Designing a nanobody against Immunity protein 53

The target is Immunity protein 53 from Streptosporangiales: MAHDLRGPVIRQLAESGGPFHHWRGDDEDGGIWLFETVEGEGEHWAVRQIEIDPARVPHRYWWRHLEDRRGFLTDQAVEIWSLTQISAEAFEAVWRSQD

The starting nanobody, numbered sequentially along its chain, is: QVQLVESGGGLVQAGGSLRLSCAASGSTSSIYVMGWYRQAPGKERELVAAIQVAIGITYYADSVKGRFTISRDNAKNTVYLQMNSLKPEDTAVYYCAATLRRSGEQYWGQGTQVTVSS

Predicted structure:
């Protein structure tokens, strides 16, 4: 519908051709967060996100699926200083596992 | 809460140009994206252009690509829509919109009429 300006803009960012960077974070409850980001003006902005709950079920967020009852694609700059960089291949393996 | 005030609409001949402005006030630090919608009589409101306020990435509807340019002035919390090569089909009420981070809540301006005569 006409309400969500975020999707079209995030799609343009995802389709910019990169360069893309990939990150992993772990929370104390056993959850895992994966991010695909594009750098802009010294900060990183998420274009895809995977949240893996402790039951190891991935939940994917991107421009076609910005949010649901379980989570949402972060729209704040990603705090990469607290994350571990991972390969694109590692991110993609998890992403495609839900296809 | 965010308030949006549009200006710059009017009557213009086909082939002409107009520049719309949208000034944001209130809790503007919460804004993630700003953009323009338009609605012609009897039609659904459609997204025309948008800009992500932090890094400036833009979106344009296919019908306006190459003719319209969205830009921002962060110091004034204002976005602009430069509309060139206007066609009668561009006639509509143009609405500024802003979407807030986290909540996704969207605020609207009151609209400004653009009329393109042949």
């Amino acid at each position: 519908m006409a309400h969500d300006l975020r999707g079209p803009v995030i799609r343009q960012l995802a389709e910019s051709g990169g360069p893309f960077h990939h990150w992993r974070g772990d929370d104390e409850d056993g959850g895992i967060w994966l991010f695909e980001t594009v750098e802009g003006e010294g900060e990183h902005w998420a274009v895809r996100q995977i949240e893996i709950d402790p039951a190891r079920v991935p939940h994917r967020y991107w421009w076609r699926h910005l949010e649901d009852r379980r989570g949402f694609l972060t729209d704040q700059a990603v705090e990469i200083w607290s994350l571990t960089q991972i390969s694109a291949e590692a991110f993609e393996a998890v992403w495609r596992s839900q296809d | 809460q965010v308030q949006l005030v549009e200006s710059g609409g009017g009557l213009v001949q086909a082939g002409g140009s107009l520049r719309l402005s949208c000034a944001a006030s209130g809790s503007t630090s919460s804004i993630y994206v700003m953009g323009w919608y338009r609605q012609a009589p009897g039609k659904e409101r459609e997204l025309v252009a948008a800009i992500q306020v932090a890094i400036g990435i833009t979106y344009y509807a296919d019908s306006v690509k190459g003719r319209f340019t969205i830009s921002r002035d962060n110091a004034k919390n204002t976005v602009y829509l430069q509309m060139n090569s206007l066609k009668p089909e561009d006639t509509a009420v143009y609405y500024c919109a802003a979407t807030l981070r986290r909540s996704g809540e969207q605020y609207w301006g009151q609209g400004t009429q653009v009329t393109v005569s042949s």

All structures and binding outcomes here are computed predictions, not measurements.

1. Relative to the starting nanobody, would Tyr32His, Ile57Val and Gly104Ser together be expected to raise or lower binding? Result: Raise it, most likely, and this design becomes the running best. In the binder's CDR3 loop, Gly104 only grazes target Arg6, whereas serine offers a hydroxyl that hydrogen-bonds to target Glu67. In CDR2, Val57 keeps isoleucine's contacts with target Gln12 and Leu13 and adds Val9. In CDR1, His32 stays against target Asp75 but leaves Arg6. Binder Val33 and Leu47 lose touch with target Val9 and Leu5, respectively. The new hydrogen bond may help, but no single substitution can take the credit.

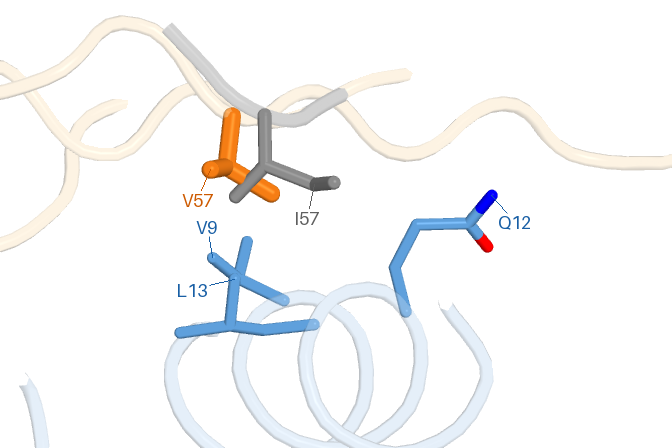
Ile57Val is shown with the old side chain in gray, the new one in orange, and target Val9, Gln12 and Leu13 in blue. Here and below, any dashes link polar atoms that lie close in one sampled model; some don't hold up in repeat predictions, and the text doesn't count them.

2. Is the Glu105Thr variant predicted to bind more tightly than the running best? Result: No, about as tightly, so Glu105 stays. Neither side chain makes a lasting contact with the target from this CDR3 position, which probably explains why removing the charge matters little.

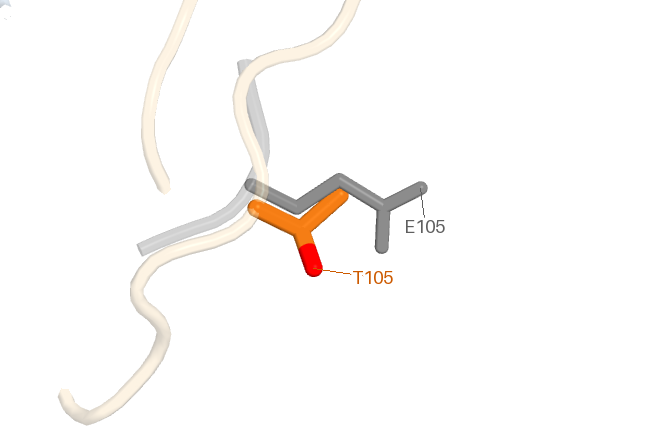
Glu105Thr is shown with no target residue near enough to draw.

3. Do Val57His, Ser103Tyr and Gln106Arg cost us anything in predicted binding? Result: Yes, the model favors them less, and they are dropped. In the running best, Val57 rests on target Val9, Gln12 and Leu13, the backbone of Ser103 hydrogen-bonds to target Arg6, and Gln106 hydrogen-bonds to the target backbone at His3 and Leu5. The variant cannot be placed reliably, so its contacts are unknown. Each replacement is bulkier, and any could be responsible.

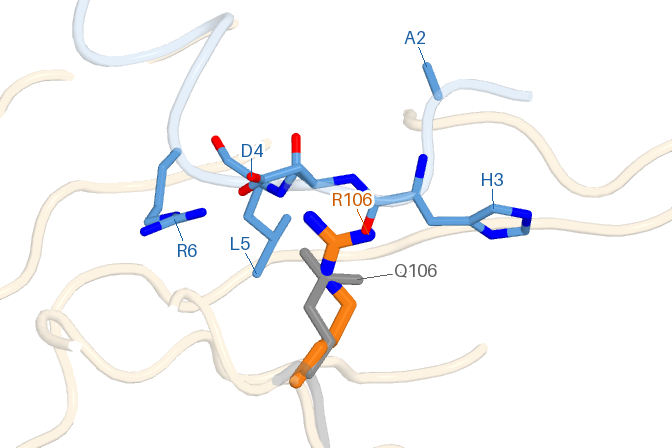
Gln106Arg is overlaid on the earlier design's pose, beside target Ala2 through Arg6.

4. Would you expect Gly35Arg to destabilise the binder–target complex? Result: Yes, the complex is predicted to be greatly destabilised, and Gly35 stays. This CDR1 glycine lies just within reach of target Leu5. The arginine variant has no dependable pose, but a reasonable inference is that its long, charged side chain intrudes on space the target needs.

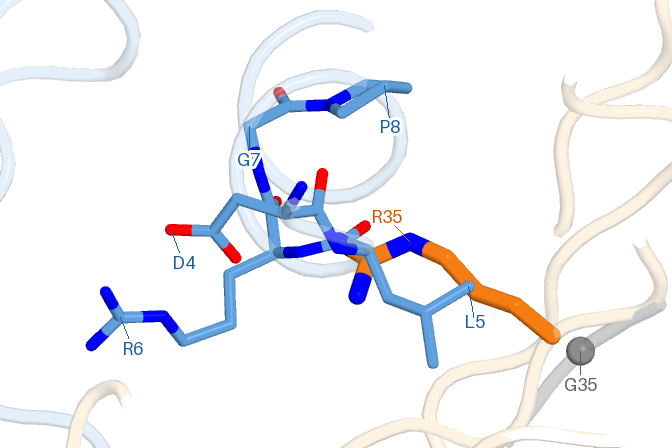
Gly35Arg is overlaid on the earlier design's pose, beside target Asp4 through Pro8.

5. Would Arg101Pro be a gain or a loss for binding? Result: A predicted loss, so Arg101 stays. In CDR3, the arginine lies against target Asp75, which proline hardly reaches. The substitution removes a positive charge beside an acidic residue and also constrains the loop's backbone. Either effect could account for the loss.

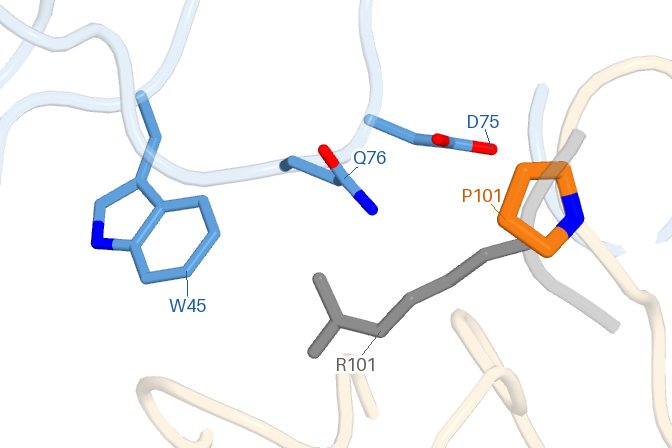
Arg101Pro is shown with target Trp45, Asp75 and Gln76.

6. Relative to the running best, would Val33Arg be expected to raise or lower binding? Result: Lower it sharply, most likely, and Val33 stays. This compact CDR1 side chain nestles against target Leu5 and Arg6. With arginine, the prediction settles on no trustworthy arrangement. Crowding is a plausible cause, perhaps worsened by placing a positive charge near target Arg6.

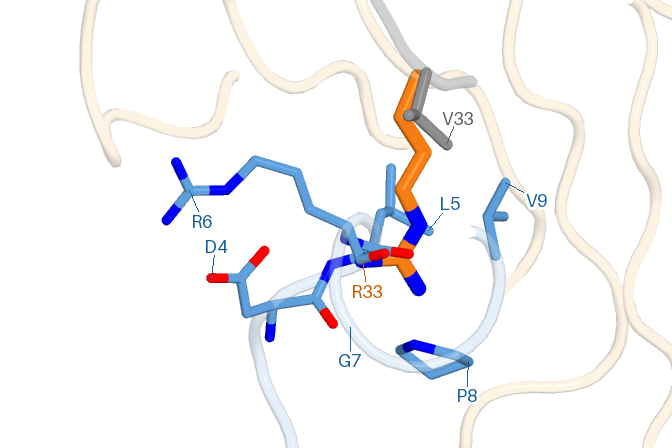
Val33Arg is overlaid on the earlier design's pose, beside target Asp4 through Val9.

7. Is the Ser104His variant predicted to bind more tightly than the running best? Result: Yes, more tightly, and His104 is carried forward. Serine hydrogen-bonds only to target Glu67. Histidine keeps that bond, adds others to target Arg6 and Asp75, and lies against Arg6 and Phe72. Its ring reaches farther, can both donate and accept hydrogen bonds, and has a flat face, all of which seem to suit this charged and aromatic patch. That apparently outweighs the loss of binder Thr99's contact with target Leu5 and binder Gln106's hydrogen bond to the Leu5 backbone.

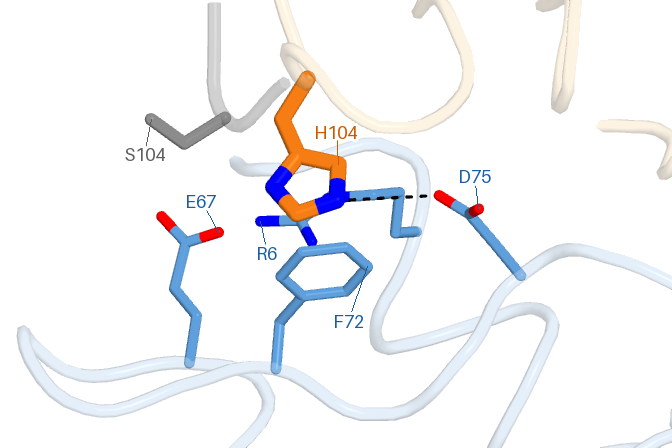
Ser104His is shown with target Arg6, Glu67, Phe72 and Asp75.

8. Does Gln52Leu cost us anything in binding? Result: No, it is predicted to gain binding, and Leu52 joins the running best. At this CDR2 position, both glutamine and leucine touch Val9 on a target helix. Since the partner is unchanged, the benefit probably comes from chemistry. Valine offers no side-chain hydrogen bond to glutamine's amide, whereas leucine meets it with a matching nonpolar surface.

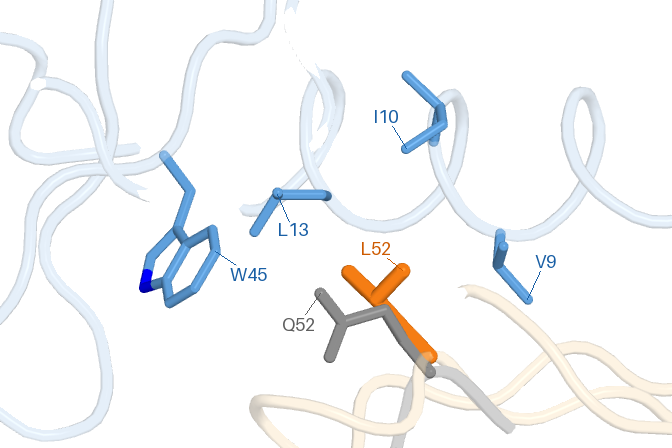
Gln52Leu is shown with target Val9, Ile10, Leu13 and Trp45.

9. Would you expect His32Ile to destabilise the complex? Result: No, predicted stability stays about the same, and His32 is kept. In the running best, histidine touches target Arg6 and Asp75, and isoleucine does likewise, so a ring seems unnecessary here. Binder Arg101 loses its contact with target Asp75 at no evident cost, suggesting that its value lies less in direct packing than in charge or loop shape.

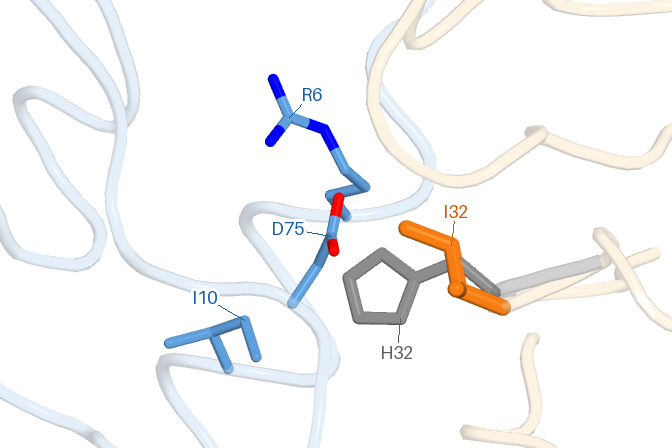
His32Ile is shown with target Arg6, Ile10 and Asp75.

10. Would Arg102Ser be a gain or a loss for binding? Result: Neither one, as modelled, so Arg102 stays. This CDR3 residue hydrogen-bonds to target Asp75 through its backbone, and serine preserves that bond, which likely explains the tolerance. A new contact between binder Tyr37 and target Ala2 brings no clear benefit.

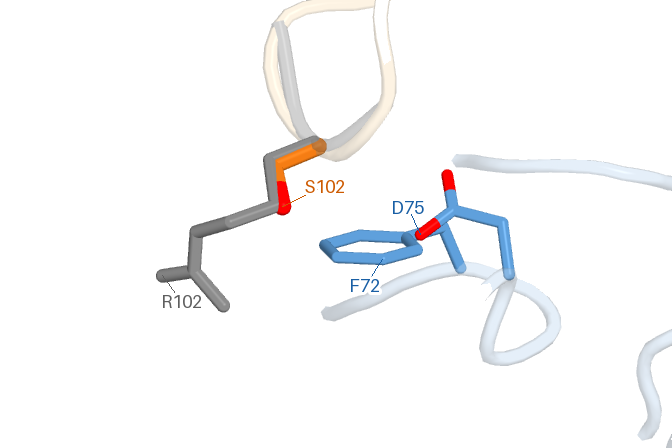
Arg102Ser is shown with target Phe72 and Asp75.

11. Relative to the running best, would Thr99Pro be expected to raise or lower binding? Result: Lower it greatly, most likely, and Thr99 stays. Threonine rests against target Arg6, while proline touches Leu5 as well, and binder His32 gains a hydrogen bond to the backbone of target Asp75. However, binder His104 loses both its hydrogen bond and its packing with target Arg6, and binder Arg102 loses its backbone bond to Asp75. Proline's rigid ring may reshape CDR3, disturbing contacts farther along the loop.

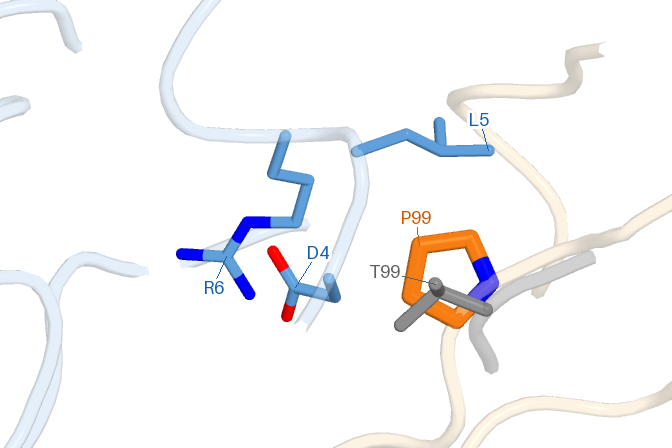
Thr99Pro is shown with target Asp4, Leu5 and Arg6.

12. Is the Ile55Leu variant predicted to bind more tightly than the running best? Result: No, less tightly, so Ile55 stays. From CDR2, isoleucine touches target Leu13, Gly40, Glu41 and Trp45. Leucine keeps the others but misses Glu41. These side chains are equal in size and both nonpolar, so the placement of the branch probably determines the fit.

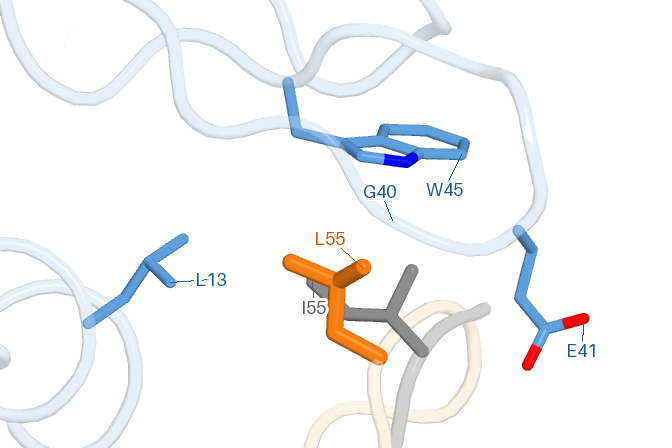
Ile55Leu is shown with target Leu13, Gly40, Glu41 and Trp45.

13. Does Val33Leu cost us anything in binding? Result: Yes, the predicted loss is large, and Val33 stays. Leucine touches target Leu5, Arg6 and Val9, just as valine does in the running best. The lost contacts are in CDR2, where binder Leu52, Ile55 and Val57 part from target Val9, Leu13 and Gln12, respectively. Binder Tyr37 picks up target His3 without making up the difference. The longer side chain may wedge the target helix away from CDR2, consistent with the crowding suspected for arginine.

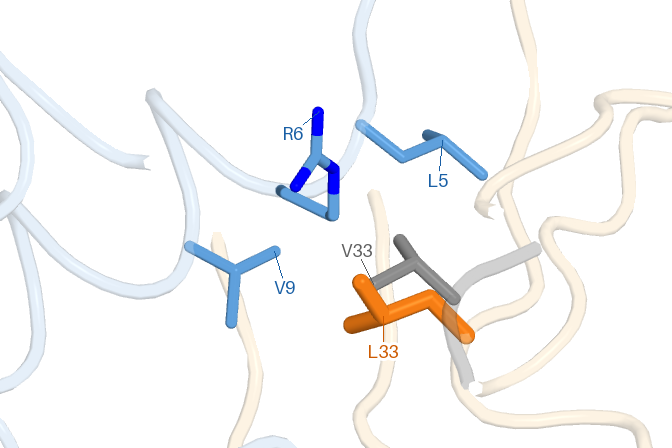
Val33Leu is shown with target Leu5, Arg6 and Val9.

14. Would you expect His104Gly to destabilise the complex? Result: Yes, the modelled complex is less stable, and His104 stays. Returning to the starting glycine removes the hydrogen bonds to target Arg6, Glu67 and Asp75 and the packing against Phe72, leaving only a glancing contact with Arg6. Binder Tyr37 and Trp108 gain contacts with target His3, but these apparently cannot replace what the ring provides.

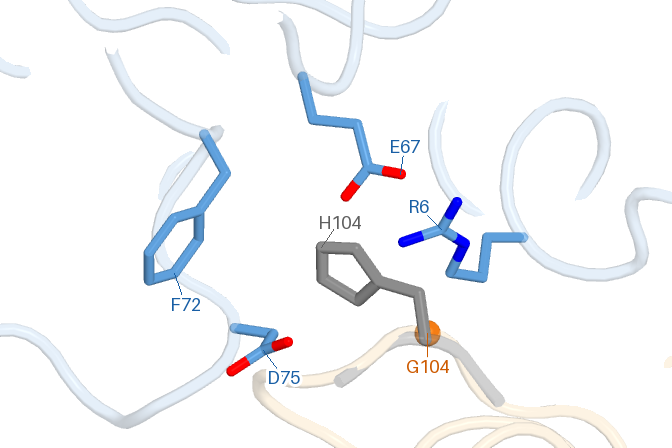
His104Gly is shown with target Arg6, Glu67, Phe72 and Asp75.

15. Would Thr99Gln be a gain or a loss for binding? Result: A large predicted loss, so Thr99 stays. Glutamine keeps threonine's contact with target Arg6 and adds hydrogen bonds to target Asp4 and Arg6, while binder Ile55 loses touch with target Glu41. These contacts do not explain so steep a drop. With proline also faring badly, the position may need threonine's compact shape.

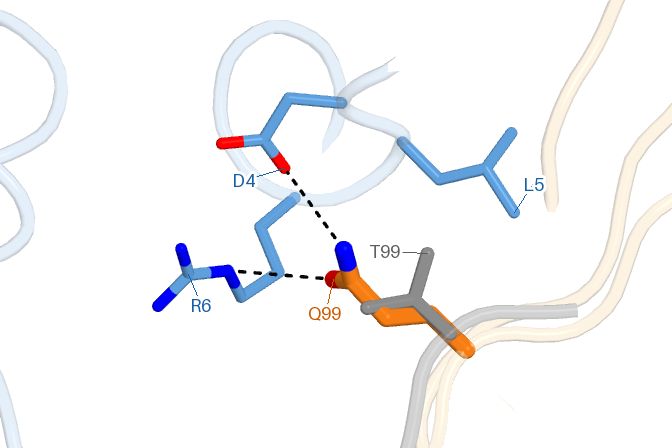
Thr99Gln is shown with target Asp4, Leu5 and Arg6.

16. Relative to the running best, would Val33Ala, Arg101Glu and Arg102Met be expected to raise or lower binding? Result: Lower it greatly, most likely, and none is kept. Ala33 retains target Leu5 but loses Arg6 and Val9. Glu101 only skims target Asp75 and Gln76, putting a negative charge near the aspartate that arginine touched. Met102 keeps the backbone bond to Asp75 and adds contact with Gln76. Elsewhere, binder Tyr59 gains target Val9 and binder Gln106 bonds to the target's Leu5 backbone, while binder Ile55 and Val57 lose target Glu41 and Gln12, respectively. An underfilled site at 33 and repulsion at 101 are both plausible, but their effects cannot be separated.

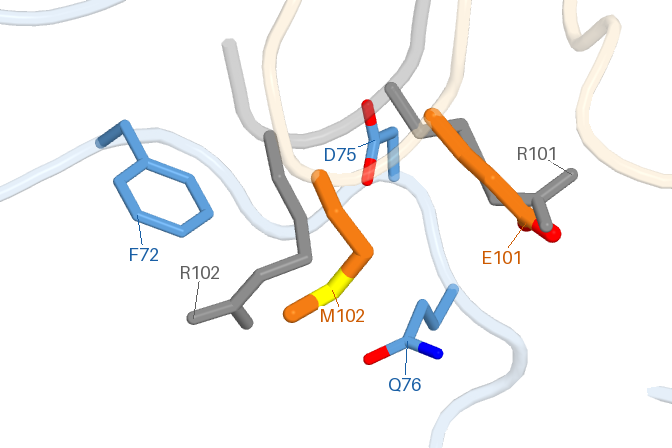
Arg102Met and Arg101Glu are shown with target Phe72, Asp75 and Gln76.

The overall best is design 8, which differs from the start by Tyr32His, Gln52Leu, Ile57Val and Gly104His. It is predicted to bind far better than the starting nanobody, and its interface is modelled with confidence.

Its sequence is: QVQLVESGGGLVQAGGSLRLSCAASGSTSSIHVMGWYRQAPGKERELVAAILVAIGVTYYADSVKGRFTISRDNAKNTVYLQMNSLKPEDTAVYYCAATLRRSHEQYWGQGTQVTVSS

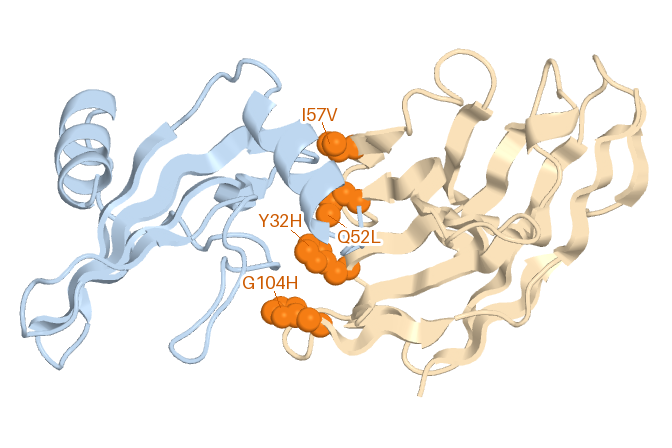
The final complex is shown with the target in pale blue, the binder in pale orange, and side chains that differ from the start as orange spheres.

Against the target's Val9, Leu13 and Trp45, the predictions favor a closely fitted nonpolar CDR2, with leucine over glutamine at binder position 52 and isoleucine over leucine at 55, alongside Ala54 and Val57. Against target Arg6, Glu67, Phe72 and Asp75, they favor histidine at binder position 104, where it combines hydrogen bonding with ring packing. Between these regions, they favor the binder's small, branched Val33 and Thr99 beside target Arg6, and Gly35 near target Leu5. Binder Arg101 is preferred near target Asp75, while position 102 appears to contribute through its backbone, and positions 32 and 105 tolerate the alternatives tried.

The predictions argue against side chains larger than valine at binder position 33, arginine at 35, proline at 99 or 101, glutamine at 99, and shrinking His104. At positions 33 and 99 especially, they appear to favor the shape that fits, even when another side chain keeps the same partners or offers new hydrogen bonds.